# Minibinder design against a DUF2116 family Zn-ribbon domain-containing protein

The target, from Bacteroidota: MEPATTRPCLACGKPVKGRIDKKFCDDYCRNVYNNQTKLDESTLVRQIINTLKKNRRILADFLGDKGITKVAKTKLLQAGFQFSYHTHQYVNQKGDIYFFCFEYGYLPLESDWYLLVKRKEEKKEQ

The starting 77-residue binder: GRKKLKKLMEELFEEMQEAGEILLKKGKKAAKKKAKKVEKLFNEVLKEGENFPEMEKSVDEMTTIYDAFVDFYEAAQ

In silico complex, binder last:
């Protein structure tokens, strides 16, 4: 028995007849589905980037024109800082770990304080 | 005594902030005088800290901050 099994179109839900690998009613439905999938992926990536940008702005605001400052963890949280979102880490020879949102770093200190630093990006041939 | 150490640590942090600002805006050569003052103040903090073992945590924290300053000063152009 090899009937054209009816499967729901992935875009509209209507029955699709034909080969087992046919997933859409027509080119219109395929385009709708593919466009929605691309939008969903773009939304996730955009959300991550925006969070990193917000963190970068928060660190920059606390630092002002300084290259180094101290700020309470509660002040960072009140500004909406999300500690899990950073671009990279730097580990010094002592083993201290600095977390960076682009050129701005943060390092935990005692009693729920953080050291904030600004570092110029290394010049890179792009 | 203890007041002197606290005042030295406050002065050291302020000098690191000033040196860091010069470093970012004008570069390593421009910040050299302030960086030498930072180093001198850090050595004074270590020396005075020997008199107050109960302040060891605060001095260790200042050492972490000073090490971060040195890391970024030495990496700069």
């Amino acid at each position: 028995m090899e009937p054209a099994t009816t499967r729901p179109c992935l875009a509209c839900g209507k029955p699709v007849k034909g080969r087992i690998d046919k997933k859409f009613c027509d080119d219109y439905c395929r385009n709708v589905y593919n466009n929605q999938t691309k939008l969903d992926e773009s939304t996730l990536v955009r959300q991550i980037i925006n969070t990193l940008k917000k963190n970068r702005r928060i660190l920059a605001d606390f630092l002002g024109d300084k290259g180094i400052t101290k700020v309470a963890k509660t002040k960072l949280l009140q500004a909406g800082f999300q500690f899990s979102y950073h671009t990279h880490q730097y580990v010094n020879q002592k083993g201290d770990i600095y977390f960076f949102c682009f050129e701005y770093g943060y390092l935990p200190l005692e009693s729920d304080w953080y050291l904030l630093v600004k570092r110029k990006e290394e010049k890179k041939e792009q | 005594g203890r007041k002197k150490l606290k005042k030295l640590m406050e002065e050291l942090f302020e000098e690191m902030q000033e040196a860091g600002e010069i470093l970012l805006k004008k570069g390593k050569k421009a910040a050299k005088k302030k960086a030498k003052k930072v180093e001198k103040l850090f050595n004074e903090v270590l020396k005075e800290g020997e008199n107050f073992p109960e302040m060891e945590k605060s001095v260790d924290e200042m050492t972490t901050i000073y090490d971060a300053f040195v890391d970024f000063y030495e990496a700069a152009q």

The site is a set of target strands carrying hydrophobic side chains, bordered by charged loops. Binder helix 1 lies along target Asp65–Lys70 and reaches Lys118 and Lys120, while helix 3 covers target Tyr98, Phe100, Leu109, Leu115 and Val117. All structures and binding effects here are model predictions, not experimental findings.

## Helix 1 and the target's Lys66–Lys70 segment

Step 1 makes the binder edits F13Y, K57Y and E61Y, and the variant ranks far below the starting design for predicted binding. Originally, binder Phe13 rests on target Thr69 and Lys70, Glu61 forms a salt bridge with that lysine, and Lys57 has no steady partner. The variant cannot be placed reliably, so contacts do not explain the loss.

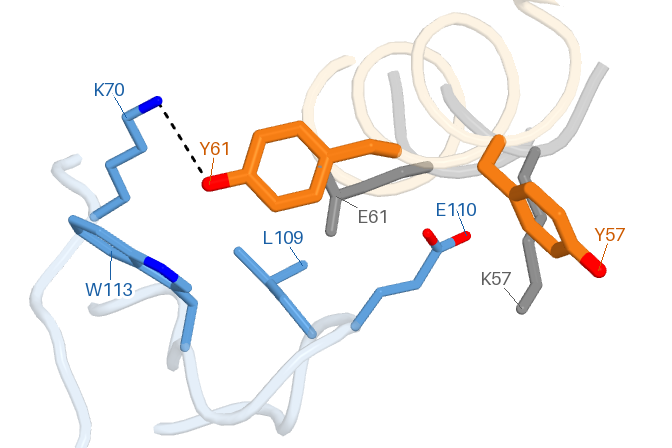
E61Y and K57Y near target Lys70, Leu109, Glu110 and Trp113, with old side chains gray, new ones orange and target residues blue. Dashes in these pictures mark polar contacts in a single prediction; the text goes by what most predictions agree on, which may be fewer bonds.

Step 2 combines Q17E, G20Y and P53E, is predicted to bind more tightly, and becomes the parent sequence for further edits. Where glycine offered almost nothing, binder Tyr20 covers target Gly67, Ile68 and Val117 and hydrogen-bonds to the Lys118 backbone. Binder Glu17 trades a hydrogen bond to the target Ile68 backbone for a salt bridge with Lys66, while position 53 stays outside the interface. Either new interaction could contribute.

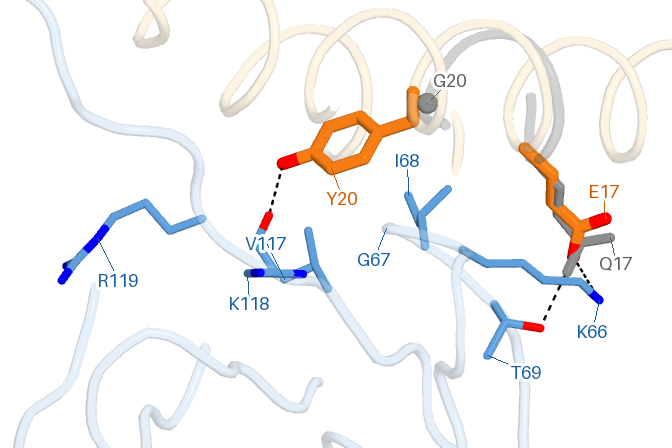
Q17E and G20Y beside target Lys66–Thr69 and Val117–Arg119.

Step 3 tries M16D, E17Q and L24A, and of the two designs, the parent sequence is by far the better predicted binder. Binder Ala24 gives up leucine's packing on target Lys118 and Lys120, Gln17 drops the salt bridge, and Asp16 puts a charge near hydrophobic target Ile68. Lost packing is a plausible cause.

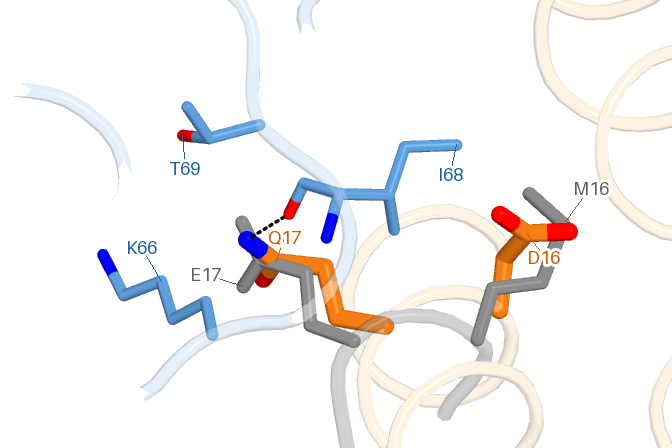
E17Q and M16D near target Lys66, Ile68 and Thr69.

Step 4 pairs E17Q with K57R; predicted engagement improves, and both edits are kept. Binder Gln17 regains the hydrogen bond to the target Ile68 backbone, while Arg57, like lysine, only grazes target Glu110. The Lys66 salt bridge thus seems dispensable, shifting suspicion for step 3 toward M16D and L24A.

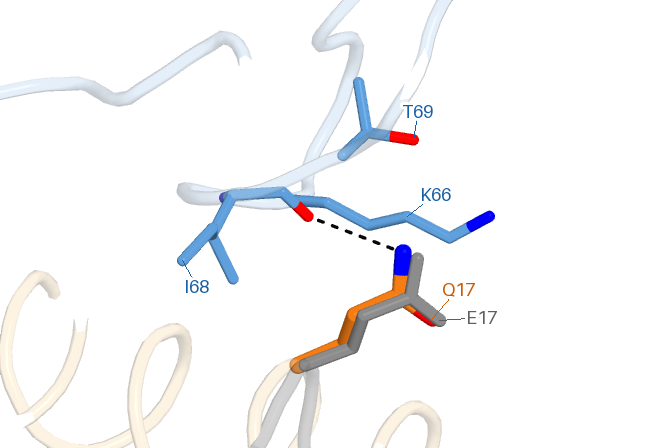
E17Q beside target Lys66, Ile68 and Thr69.

## Helix 3 and the target's strands

Step 5, M16F with E61S, ranks below the parent sequence for predicted binding. Binder Ser61 hydrogen-bonds to the target Glu110 backbone but loses glutamate's Lys70 salt bridge and Leu109 packing, perhaps because it is too short. Binder Phe16 remains marginal to target Ile68.

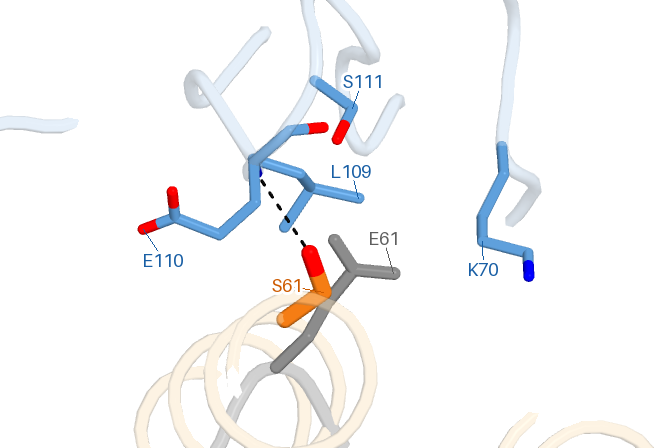
E61S near target Lys70 and Leu109–Ser111.

Step 6, L24F with D67N, is expected to bind less tightly than the parent sequence. Binder Phe24 adds target Arg119 to leucine's contacts, but binder Tyr20 loses its hold on target Val117 and Lys118, possibly through crowding between the rings. Neutral binder Asn67 also forfeits the salt bridge with target Lys94.

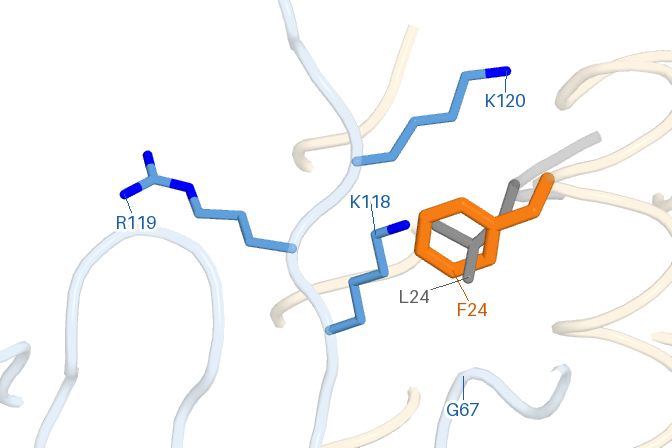
L24F beside target Gly67 and Lys118–Lys120.

Step 7 brings together Y20M, L24F and F72M; the variant is the better predicted binder and becomes the parent sequence. Binder Met20 keeps only tyrosine's contacts with target Gly67 and Ile68, while Phe24 spans target Lys118–Lys120. Binder Met72 holds target Phe100, Val117 and Arg119 but releases Tyr90 and Tyr98. Flexible methionines may accommodate Phe24 better, although Asp67 is also intact this time. The gain comes despite binder Glu61 exchanging its target Lys70 salt bridge for a hydrogen bond to the Glu110 backbone.

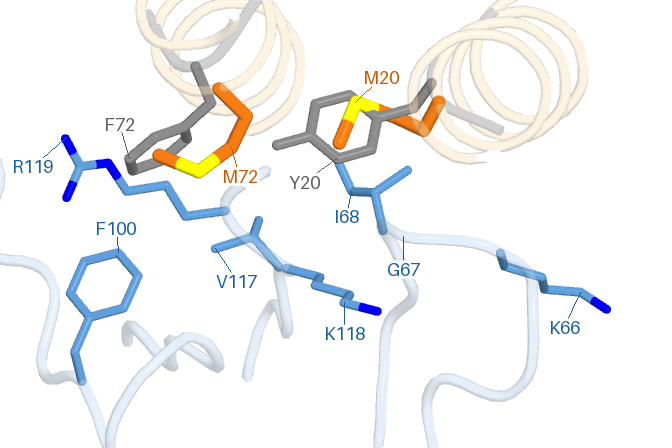
F72M and Y20M among target Lys66–Ile68, Phe100 and Val117–Arg119.

Step 8 introduces I65L and M72I, and modelled engagement falls sharply. Binder Leu65 keeps isoleucine's target partners, Lys70, Leu109 and Leu115. Binder Ile72 retains target Val117 but loses Phe100 and Arg119, suggesting that a shorter, branched chain cannot span this patch.

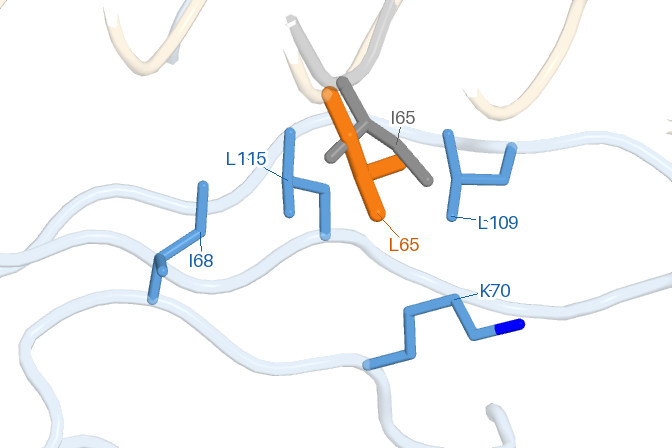
I65L among target Ile68, Lys70, Leu109 and Leu115.

## Around target Lys118–Lys120

Step 9, F24L with A75R, ranks about level with the parent sequence for predicted binding and is not adopted. Binder Leu24 loses target Arg119 but still packs on Lys118 and Lys120. Binder Arg75 reaches target Tyr90, which alanine did not, but its positive charge near Arg119 may offset that.

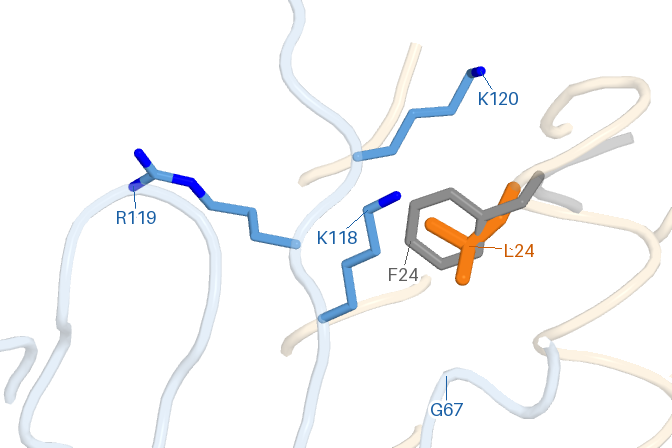
F24L beside target Gly67 and Lys118–Lys120.

Step 10, F24E with E61N, is predicted to bind much less tightly. Binder Glu24 gains a salt bridge with target Lys118 but stops packing on Arg119 and Lys120. Binder Asn61 keeps the backbone hydrogen bond to target Glu110 and loses Leu109. An exposed ion pair may be poor compensation for nonpolar contact.

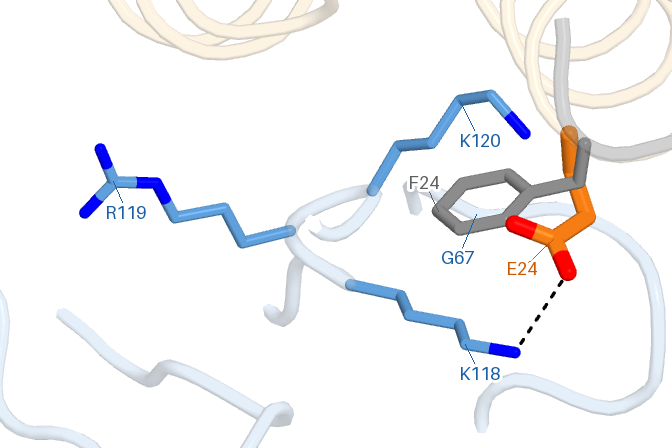
F24E next to target Gly67 and Lys118–Lys120.

Step 11 applies F24Q, E61R and D71E, and the parent sequence is much the stronger predicted binder. Binder Gln24 replaces packing with backbone hydrogen bonds at target Lys118 and Lys120. Binder Arg61 brings a like charge near target Lys70, and Glu71 keeps target Asn92 but loses Tyr98. Any of these could hurt.

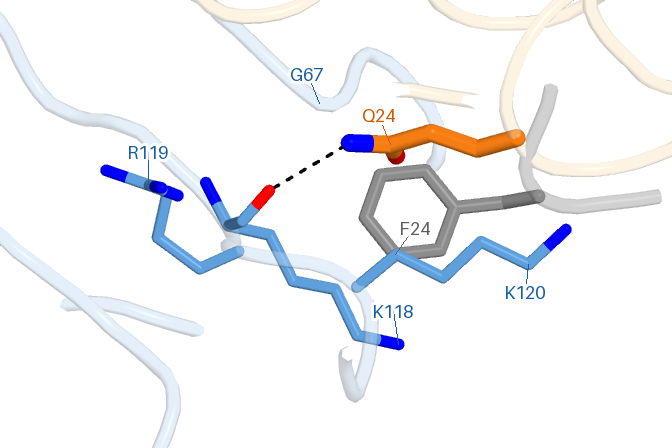
F24Q near target Gly67 and Lys118–Lys120.

Step 12 combines F24Q, D71E and M72Y, with a large drop in predicted engagement. Binder Gln24 now only brushes the target, and Glu71 leaves target Asn92 and Tyr98 for Tyr90. Binder Tyr72 picks up target Lys118 but loses Phe100, perhaps because its hydroxyl fits poorly there.

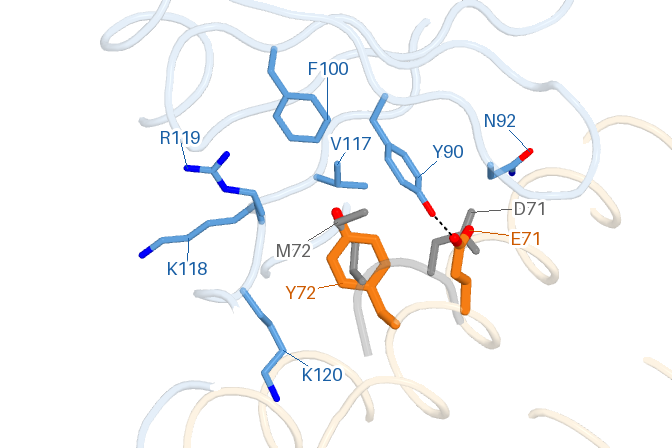
M72Y and D71E among target Tyr90, Asn92, Phe100 and Val117–Lys120.

## Along both helices

Step 13, with M16Q, Q17N and E21T, ranks lower for predicted binding than the parent sequence. Binder Asn17 hydrogen-bonds to the target Gly67 and Ile68 backbone but no longer packs on Ile68, and binder Gln16 loses methionine's faint contact there. Binder Thr21 removes a like charge near target Asp65, apparently without making up the difference.

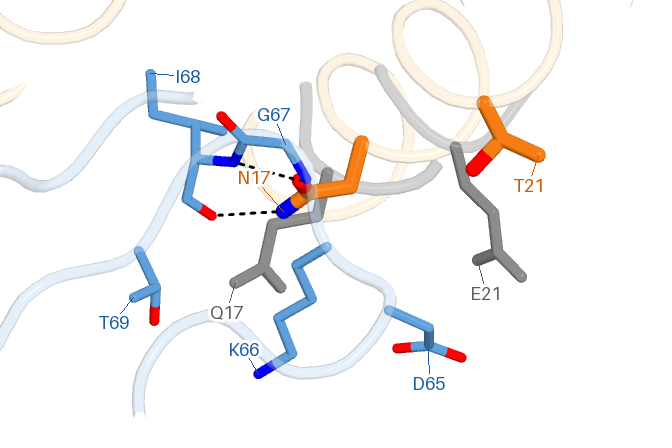
Q17N and E21T along target Asp65–Thr69.

Step 14, with E21K, E61Y and M72Y, is expected to bind far more weakly. Binder Lys21 turns the repulsion with target Asp65 into a salt bridge. However, binder Tyr61 loses the hydrogen bond to target Glu110, and Tyr72 again misses target Phe100, which may outweigh the new pairing.

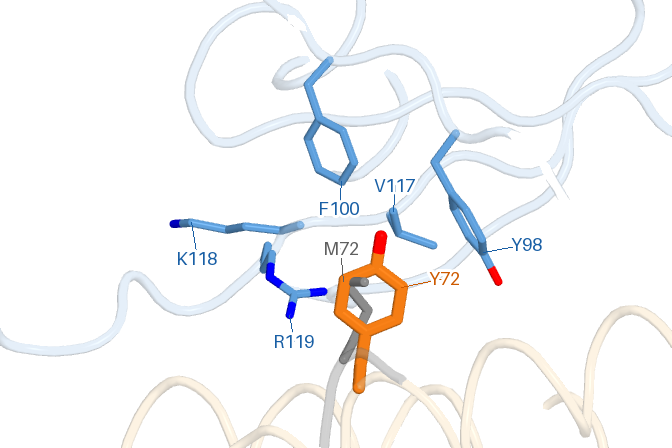
M72Y near target Tyr98, Phe100 and Val117–Arg119.

Step 15 tests L23Y and F24M; neither design is clearly the better predicted binder, so the parent sequence stays. Binder Tyr23 rests on target Lys120 as leucine did. Binder Met24 swaps target Arg119 for Gly67 while holding Lys118 and Lys120, suggesting that a sizeable hydrophobic chain suffices.

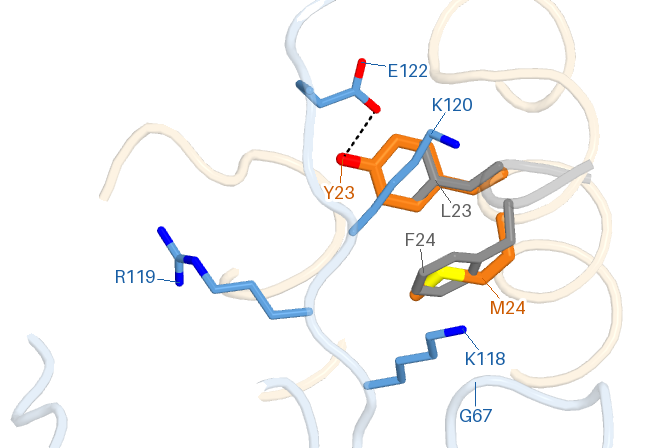
F24M and L23Y near target Gly67, Lys118–Lys120 and Glu122.

Step 16 makes F69Y, D71F and A75Q, leaves predicted engagement about unchanged, and is not carried forward. Binder Phe71 replaces aspartate's hydrogen bonds to target Asn92 and Tyr98 with packing on Tyr90 and Tyr98, seemingly an even trade. Binder positions 69 and 75 remain peripheral.

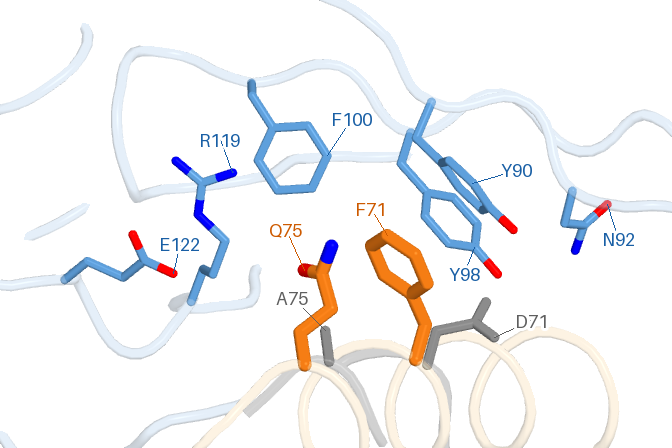
D71F and A75Q near target Tyr90, Asn92, Tyr98, Phe100, Arg119 and Glu122.

Step 17, with Q17Y, F24L and D71L, ranks far below the parent sequence for predicted binding. Binder Tyr17 keeps target Lys66 but loses both packing and hydrogen bonding at Ile68. Binder Leu24 behaves as in step 9, and Leu71 meets the same target tyrosines as Phe71 did. Q17Y is therefore the leading suspect, though it is not isolated.

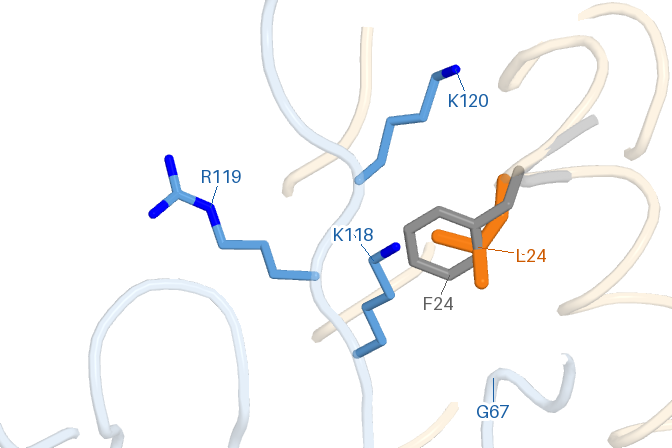
F24L alongside target Gly67 and Lys118–Lys120.

## The whole interface

The best design comes from step 7 and carries G20M, L24F, P53E, K57R and F72M relative to the start. It ranks far above the starting design for predicted binding, and its interface is modelled with confidence.

Its sequence: GRKKLKKLMEELFEEMQEAMEILFKKGKKAAKKKAKKVEKLFNEVLKEGENFEEMERSVDEMTTIYDAFVDMYEAAQ

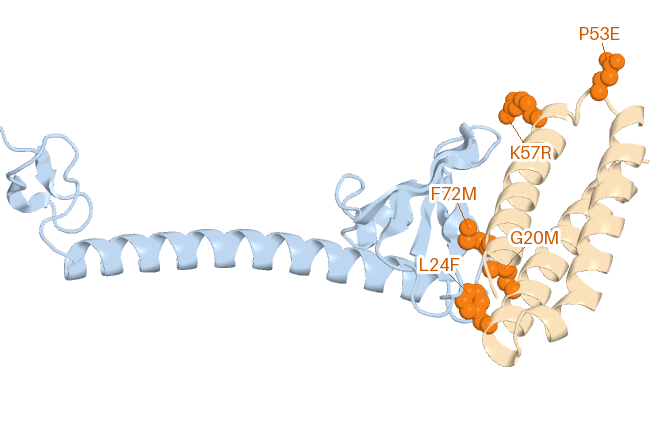
The final complex, with the target pale blue, the binder pale orange and side chains that differ from the start as orange spheres.

Every step changes several residues, so preferences at single positions are inferences. On binder helix 1, the predictions favor Gln17 against the target Ile68 backbone, a substantial side chain such as Met20 over Gly67 and Ile68, and phenylalanine, leucine or methionine at 24. The target's Lys118–Lys120 stretch, although basic, seems to reward packing on its long carbon chains more than charge pairing.

On binder helix 3, they favor Glu61 beside target Leu109 and Glu110, Asp67 paired with target Lys94, and Met72 reaching target Phe100, Val117 and Arg119. Binder position 71 appears to accept aspartate or phenylalanine against target Tyr98. Binder Phe13 and Ile65 supply packing around target Lys70 and are best retained.

The predictions argue against replacing binder Glu61, and against small or polar residues at 24, asparagine or tyrosine at 17, glutamate at 71, and isoleucine or tyrosine at 72.